Scientist: The target is the archaeal SMC-Scp complex subunit ScpB.

Its sequence: MGEDVRHEGVIKDVFEKKKEPESKIITSSTAGEIENEFETNETESMEKVEASLFVAGRFLNMQELVMLTDLNPIMIKEILNKLEKKYKGRIINIVSRNNAYKMDVAPKYHYLINKLATGNVEFTKAEQETLAVIAYKQPIKQSVVIKIRGNKSYDHVRKFRDLGLVIAKPVGHTLELSLSEEFYEYFNVEKGSGKVVGNDEQVEE

The starting minibinder: QRRRSSDEEELEEKFYKYMNKLSKLHKKQEENEEEGGSEEEEEELQEEINDVFKKALKTAAKLPRERRRR

In silico complex, binder last:
């Protein structure tokens, strides 16, 4: 009447053994793998912050960066310092303002943003008429533009200034409007001398 | 008041021709919206409006600026 009394201990050992082998075989490593995982995690953290700034295209504060990356604020601050150094002096850089950070282009290329925006923006009939008045009569006071186009042209002028097509200069109690240098670059037009140099495109019915 | 050259008068005349064409195209666009023109016809009309508008702006930009020549 010999009953096998010891079975549970063997099963427990087998389960514990099998639970670990695949993980250790795949990740079983020396100090080199631990150091590689640490460097990979630091690199991934830096990549998350960098990608967050690129995708956002606007200022992100610390709370937003924590939410996007799941990193603590001290780590994010260290990463931002590294990123600022990485991008220093480049045409793509990191700018900071009021404890917020943005990946932006150097100021001399900000006109590209406006060029893309105007290439995709359709102007309404009313907006086209207002811009044509400014282009034809520049330099022109905004008060005169309003006289010609009506009060709605105030919003048109604001749009043109936001797009970088029109610049405004204070003159007395009003603004003097003219086309920006970015306008001439965007439309590929040289500033006028008043000379017709051969064949302008024909107007067709 | 500034004296205008014959070249400047030609630019102004061309500008007004483009603006007149633009006005006609806008009127056609309004008529198509009421009648419900095809999507392809509306796209072609919008492209023509944009093209004529650019030409009007280019013509106006060639005119001399009395205060801001630099």
């Amino acid at each position: 009447m010999g009953e096998d009394v010891r079975h549970e201990g063997v099963i427990k050992d087998v389960f514990e053994k099998k639970k670990e082998p695949e993980s250790k075989i795949i990740t079983s490593s020396t100090a080199g793998e631990i150091e590689n995982e640490f460097e990979t995690n630091e690199t991934e953290s830096m990549e998350k912050v960098e990608a967050s700034l690129f995708v956002a295209g606007r200022f992100l504060n610390m709370q937003e960066l924590v939410m996007l990356t799941d990193l603590n604020p001290i780590m994010i601050k260290e990463i931002l310092n590294k990123l600022e150094k990485k991008y220093k002096g480049r045409i793509i850089n990191i700018v900071s303002r009021n404890n917020a950070y943005k990946m932006d282009v150097a100021p001399k290329y900000h006109y590209l943003i406006n060029k893309l925006a105007t290439g995709n923006v359709e102007f309404t009939k009313a907006e086209q008429e207002t811009l044509a008045v400014i282009a034809y009569k520049q330099p022109i006071k905004q008060s005169v533009v309003i006289k010609i186009r009506g009060n709605k042209s105030y919003d048109h002028v604001r749009k043109f200034r936001d797009l970088g097509l029109v610049i405004a200069k204070p003159v007395g109690h009003t603004l003097e409007l003219s086309l920006s240098e970015e306008f001439y670059e965007y439309f590929n037009v040289e500033k006028g001398s008043g000379k017709v140099v051969g064949n302008d495109e024909q107007v067709e019915e | 008041q500034r004296r205008r050259s014959s070249d400047e008068e030609e630019l102004e005349e061309k500008f007004y021709k483009y603006m007149n064409k633009l006005s006609k195209l806008h009127k056609k666009q309004e008529e198509n919206e009421e009648e419900g023109g095809s999507e392809e016809e509306e796209e072609e009309l919008q492209e023509e409006i944009n093209d004529v508008f650019k030409k009007a702006l280019k013509t106006a930009a060639k005119l001399p600026r009395e205060r801001r020549r630099r």

Colleague: All structures and binding outcomes here are computed predictions rather than measurements.

Scientist: What happens with binder glutamate 8 to lysine, alanine 61 to proline and leucine 63 to isoleucine?

Colleague: That is expected to hurt badly, and the candidate cannot be placed reliably. Binder Ala61, in the second helix, rests on target Tyr184 and makes a backbone hydrogen bond with Gly192. Proline lacks a backbone NH and strains helices, so it is a plausible culprit. We keep the parent sequence.

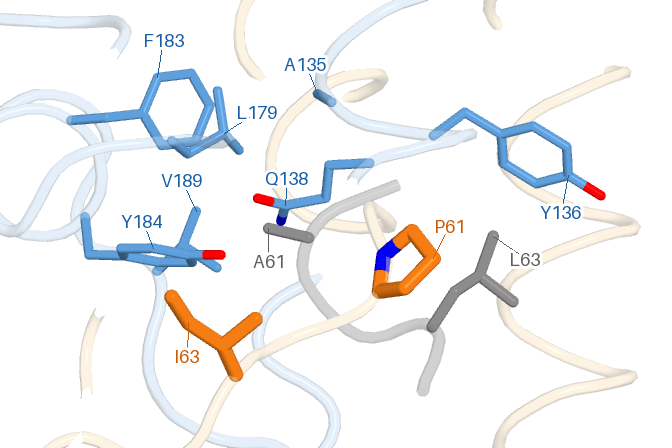
Alanine 61 to proline and leucine 63 to isoleucine near target Tyr136 and Tyr184, with old side chains gray, new ones orange and target residues blue. The close-ups each come from a single predicted structure, whose polar contacts are dashed; the text goes by what most predictions agree on, which may be fewer bonds.

Scientist: And leucine 11 to alanine, glutamine 46 to asparagine and proline 64 to tyrosine?

Colleague: A much weaker binder is expected, with no dependable placement. Shortening binder Leu11 and Gln46 could cost their contacts with target Val196 and Glu122, while a tyrosine might crowd target Gly194, which Pro64 touches.

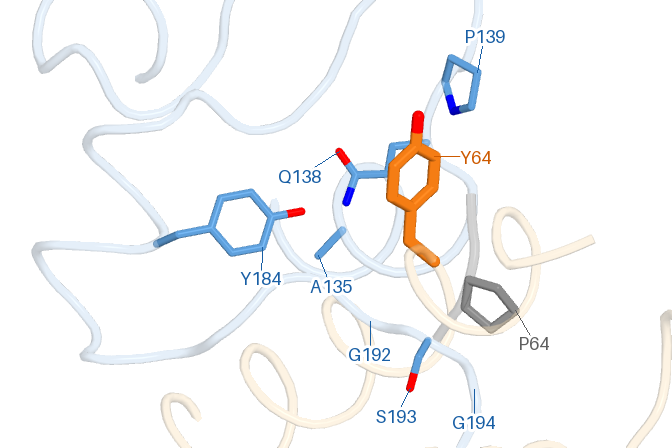
Proline 64 to tyrosine, overlaid on the parent pose near target Gln138 and Gly194.

Scientist: How about phenylalanine 15 to tyrosine, lysine 55 to threonine and leucine 63 to aspartate?

Colleague: These are expected to hurt severely, leaving the binding mode unresolved. Binder Phe15 and Leu63 both lie against target Tyr136. Adding a hydroxyl and a charge there may spoil a nonpolar contact.

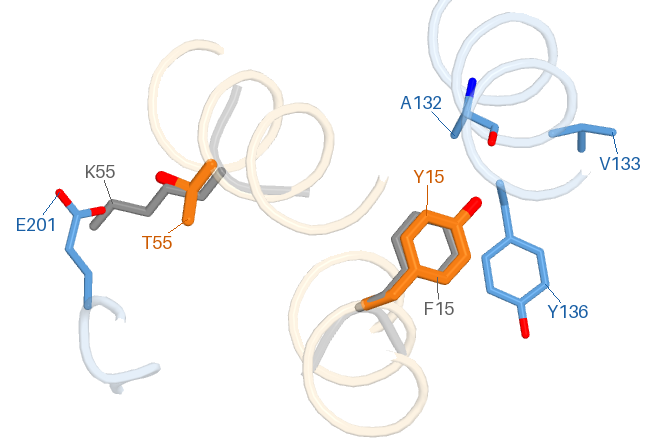
Phenylalanine 15 to tyrosine and lysine 55 to threonine, overlaid on the parent pose near target Tyr136 and Glu201.

Scientist: What about aspartate 7 to alanine with phenylalanine 15 to leucine?

Colleague: Expect a far weaker binder, again without a trustworthy pose. In the first helix, binder Asp7 touches target Lys195, and Phe15 covers target Ala132 and Tyr136. Leucine stays hydrophobic but may not replace that flat ring.

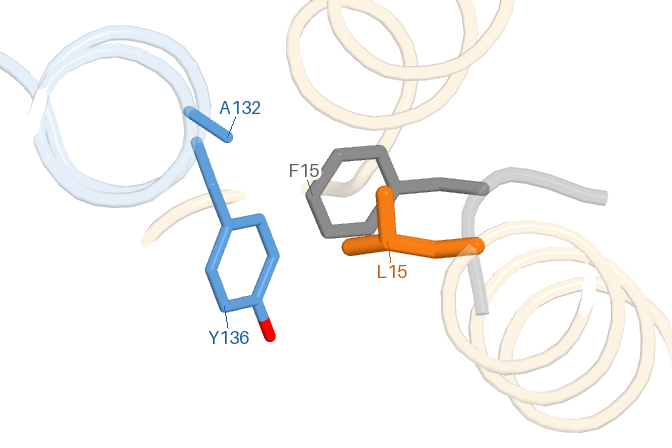
Phenylalanine 15 to leucine beside target Ala132 and Tyr136.

Scientist: Take leucine 22 to alanine, lysine 58 to tyrosine and lysine 62 to asparagine.

Colleague: The set is expected to hurt greatly, and no clear arrangement emerges. Binder Lys58 lies along target Phe187 and Val189, and Lys62 forms a salt bridge with target Asp200. Removing both positive charges near this acidic stretch may be costly.

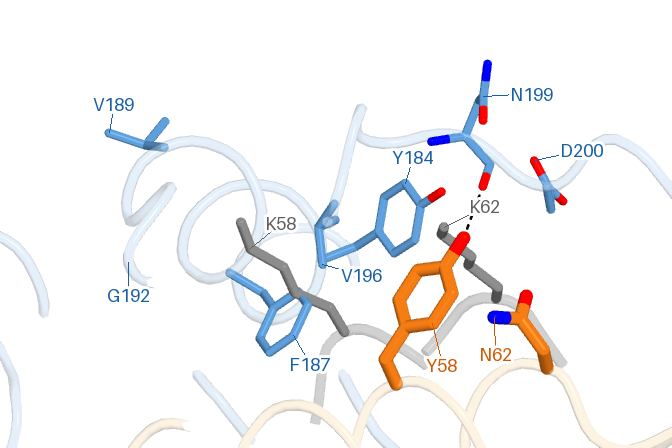
Lysine 62 to asparagine and lysine 58 to tyrosine near target Phe187, Val189 and Asp200.

Scientist: And aspartate 7 to arginine with lysine 58 to arginine?

Colleague: This pair is expected to help, and it becomes the parent sequence. The binder repositions, and its Arg58 keeps touching target Val189 while hydrogen bonding to the Phe187 backbone. Arg7 has no lasting partner, so Arg58 seems the likelier contributor, though neither is tested alone.

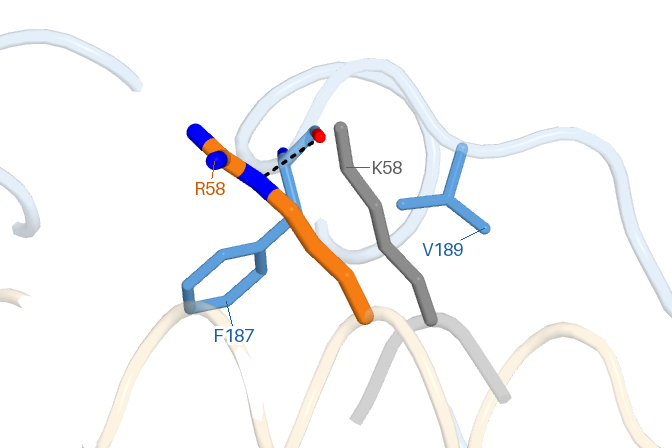
Lysine 58 to arginine beside target Phe187 and Val189.

Scientist: What comes of arginine 7 to proline, glutamate 12 to glutamine and arginine 58 to glutamate?

Colleague: The candidate is expected to be a weaker binder. Its Gln12 gains a hydrogen bond to target Tyr136, but Glu58 loses the one to the Phe187 backbone, since a carboxylate has no hydrogen to donate. Binder Phe53 also trades target Phe123 for Phe187.

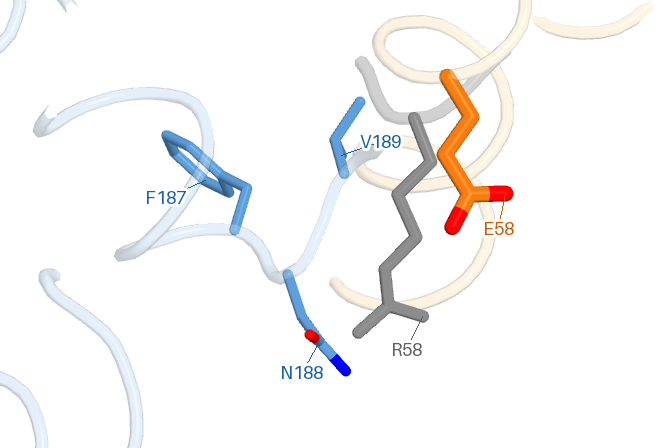
Arginine 58 to glutamate near target Phe187 and Val189.

Scientist: How do asparagine 50 to arginine, lysine 54 to histidine and arginine 68 to glutamine fare?

Colleague: A stronger binder is expected, so all three carry forward. Binder His54 sits against target Phe187 as the lysine did, Arg50 only grazes target Gly119, and Gln68 finds no regular partner. Those contacts explain little, but the binder shifts and its Arg58 gains a salt bridge with target Glu204, which may contribute.

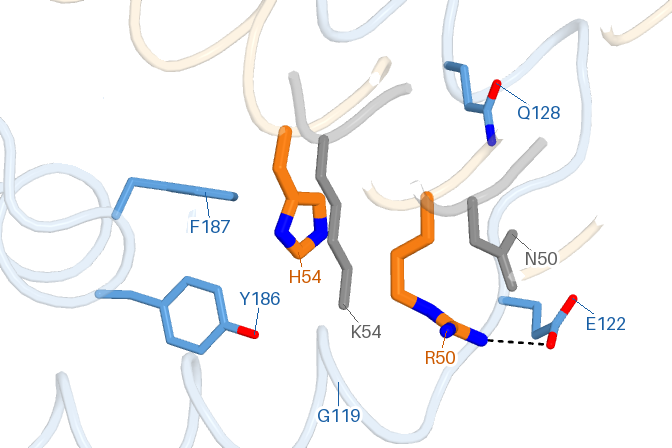
Lysine 54 to histidine and asparagine 50 to arginine near target Gly119, Glu122 and Phe187.

Scientist: Consider glutamate 12 to tyrosine with lysine 62 to valine.

Colleague: They are expected to hurt considerably. Binder Tyr12 still meets target Tyr136, and Val62 adds contacts with target Gly194 and Lys195. However, the rearranged binder loses Phe15 against target Ala132, Tyr16 against Tyr136, and the Arg58 salt bridge. The local gains apparently do not cover those losses.

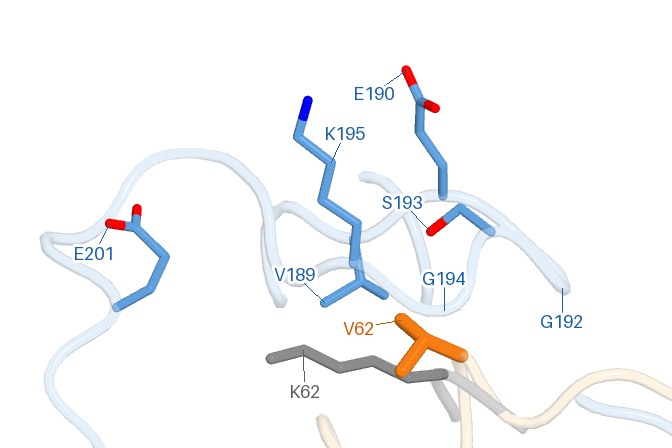
Lysine 62 to valine near target Val189, Gly194 and Lys195.

Scientist: What about phenylalanine 53 to tyrosine, leucine 57 to serine and glutamate 66 to serine?

Colleague: Expect much weaker binding, with no credible placement. Binder Leu57 nestles among target Leu131, Ala132, Phe183 and Phe187, while Phe53 meets target Phe123, Gln128 and Leu131. Small, polar serine probably leaves this hydrophobic patch unfilled.

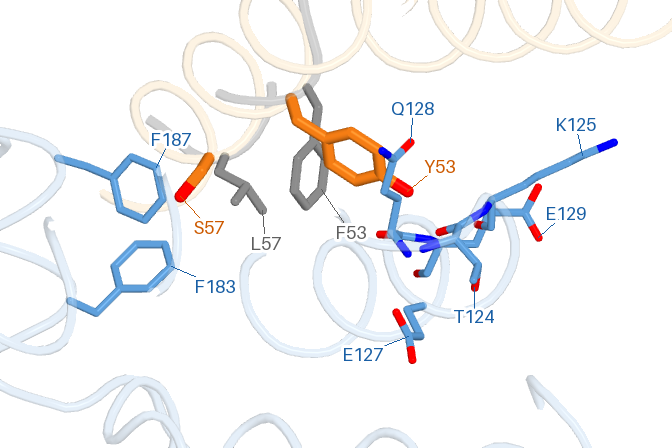
Leucine 57 to serine and phenylalanine 53 to tyrosine, overlaid on the parent pose near target Gln128, Phe183 and Phe187.

Scientist: And arginine 58 to proline, arginine 67 to tyrosine and arginine 69 to lysine?

Colleague: This combination is expected to hurt a lot. Binder Pro58 still touches target Phe187, but it cannot pair with Glu204 and may distort the helix. Lys69 also drops the arginine's hydrogen bond to the target Tyr136 backbone.

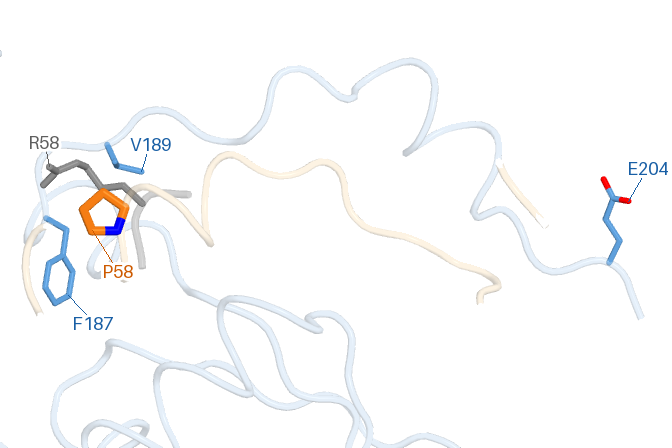
Arginine 58 to proline near target Phe187, Val189 and Glu204.

Scientist: Suppose we take glutamate 12 to valine, arginine 58 to serine and glutamate 66 to methionine?

Colleague: That is expected to be a far weaker binder. Its Ser58 touches target Val189 but gives up Phe187 and Glu204. Binder Val12 only brushes target Tyr136, which also loses its hydrogen bond from binder Tyr16. Met66 preserves the backbone bond with target Gln138, so the other two substitutions look more suspect.

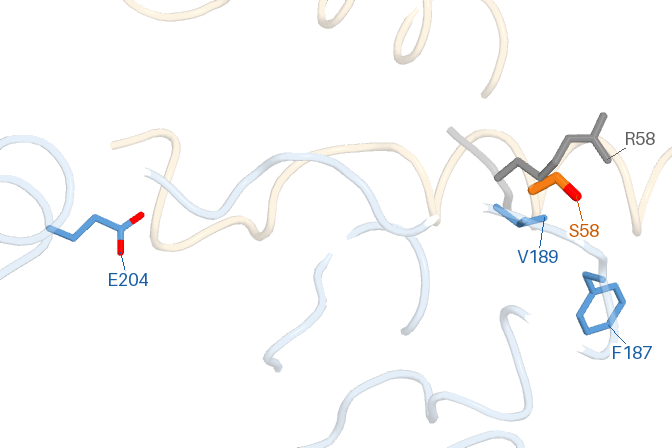
Arginine 58 to serine near target Phe187, Val189 and Glu204.

Scientist: How about lysine 17 to arginine, leucine 63 to threonine and proline 64 to serine?

Colleague: These are expected to help, and they enter the parent sequence. Where binder Pro64 hardly reached target Gly192, Ser64 hydrogen bonds to target Gln138 and the Ala135 backbone and touches Tyr136. Binder Thr63 stays against Tyr136, and Arg17 skims target Glu205. The serine's bonds may be what outweighs losing the Arg58 salt bridge as the binder moves.

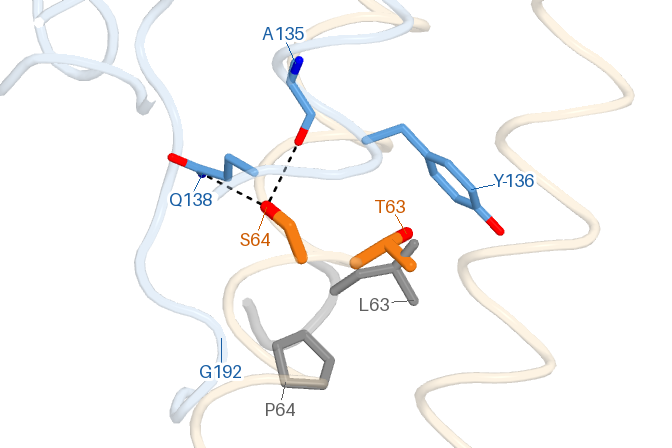
Proline 64 to serine and leucine 63 to threonine near target Ala135, Tyr136 and Gln138.

Scientist: What happens with lysine 14 to arginine, alanine 60 to aspartate and serine 64 to valine?

Colleague: They are expected to hurt sharply, and the complex becomes uncertain. Binder Ala60 sits against target Ala135 and Tyr136, where aspartate would probably bury a charge. Valine also lacks the hydroxyl that Ser64 offers for hydrogen bonding.

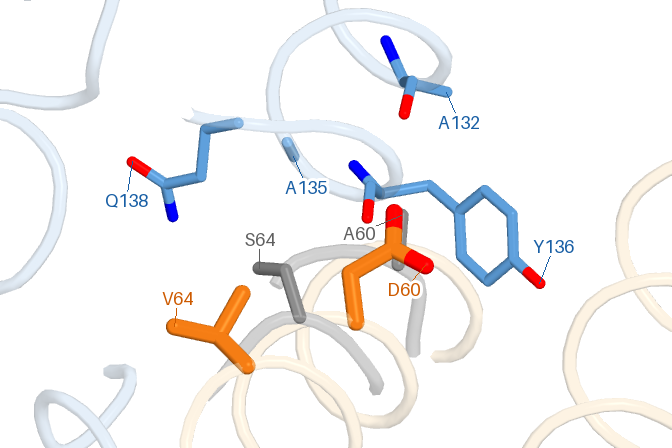
Alanine 60 to aspartate and serine 64 to valine near target Ala135, Tyr136 and Gln138.

Scientist: And tyrosine 18 to phenylalanine with alanine 60 to arginine?

Colleague: A much weaker binder is expected, with no settled position. Binder Tyr18, which touches target Glu204, loses only its hydroxyl, whereas Ala60 becomes long and charged. Both charges fare poorly at 60, suggesting a lack of room, though other substitutions accompany each.

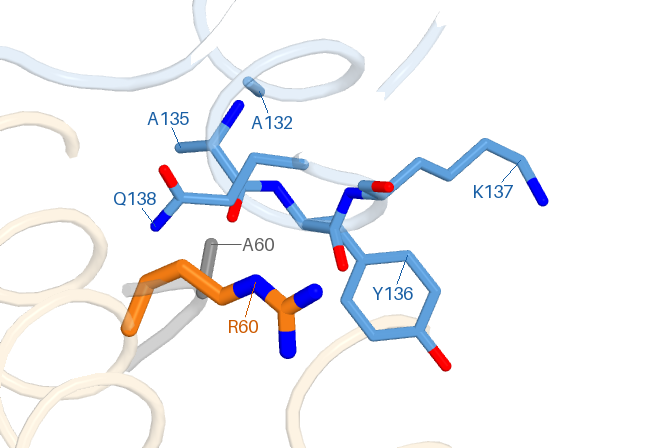
Alanine 60 to arginine, overlaid on the parent pose near target Ala135 and Tyr136.

Scientist: What about leucine 11 to isoleucine with arginine 17 to lysine?

Colleague: The pair is expected to hurt. Neither residue at binder position 11 holds onto the target, and Lys17 loses only a faint contact with target Glu205, so the contacts hardly explain it. The parent sequence stays.

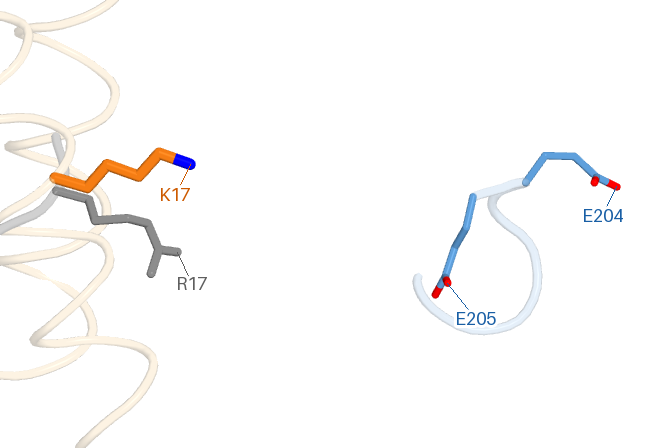
Arginine 17 to lysine near target Glu204 and Glu205.

Scientist: Which design comes out best?

Colleague: The one carrying Arg7, Arg17, Arg50, His54, Arg58, Thr63, Ser64 and Gln68. It is expected to be a far stronger binder than the start, and its interface is predicted with confidence.

Its sequence: QRRRSSREEELEEKFYRYMNKLSKLHKKQEENEEEGGSEEEEEELQEEIRDVFHKALRTAAKTSRERQRR

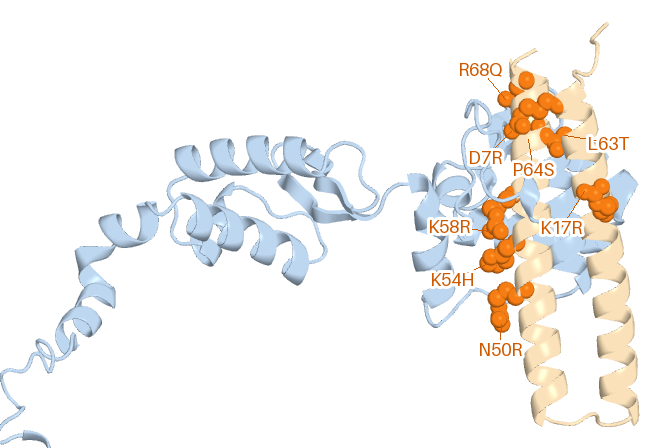
The final complex, with the target pale blue, the binder pale orange and side chains that differ from the start as orange spheres.

Scientist: So what does this target want from a binder?

Colleague: The predictions favor a hydrophobic center, with binder Phe53 against target Phe123, Leu57 among target Leu131, Phe183 and Phe187, and Phe15 over target Ala132 and Tyr136. Small alanines suit binder positions 60 and 61, and serine at 64 supplies hydrogen bonds to target Ala135 and Gln138. Arginine at 58 lies along target Phe187 and Val189.

Around that center, they favor complementary charges: binder Arg50 with target Glu122, Lys55 with Glu204, Lys62 with Asp200 and Glu201, and Glu30 with Lys125.

Since the substitutions come in groups, individual blame remains an inference. Still, the predictions favor avoiding proline at binder positions 58 and 61, charge or bulk at 60, a small polar residue at 57, and replacement of Phe15 or Lys62.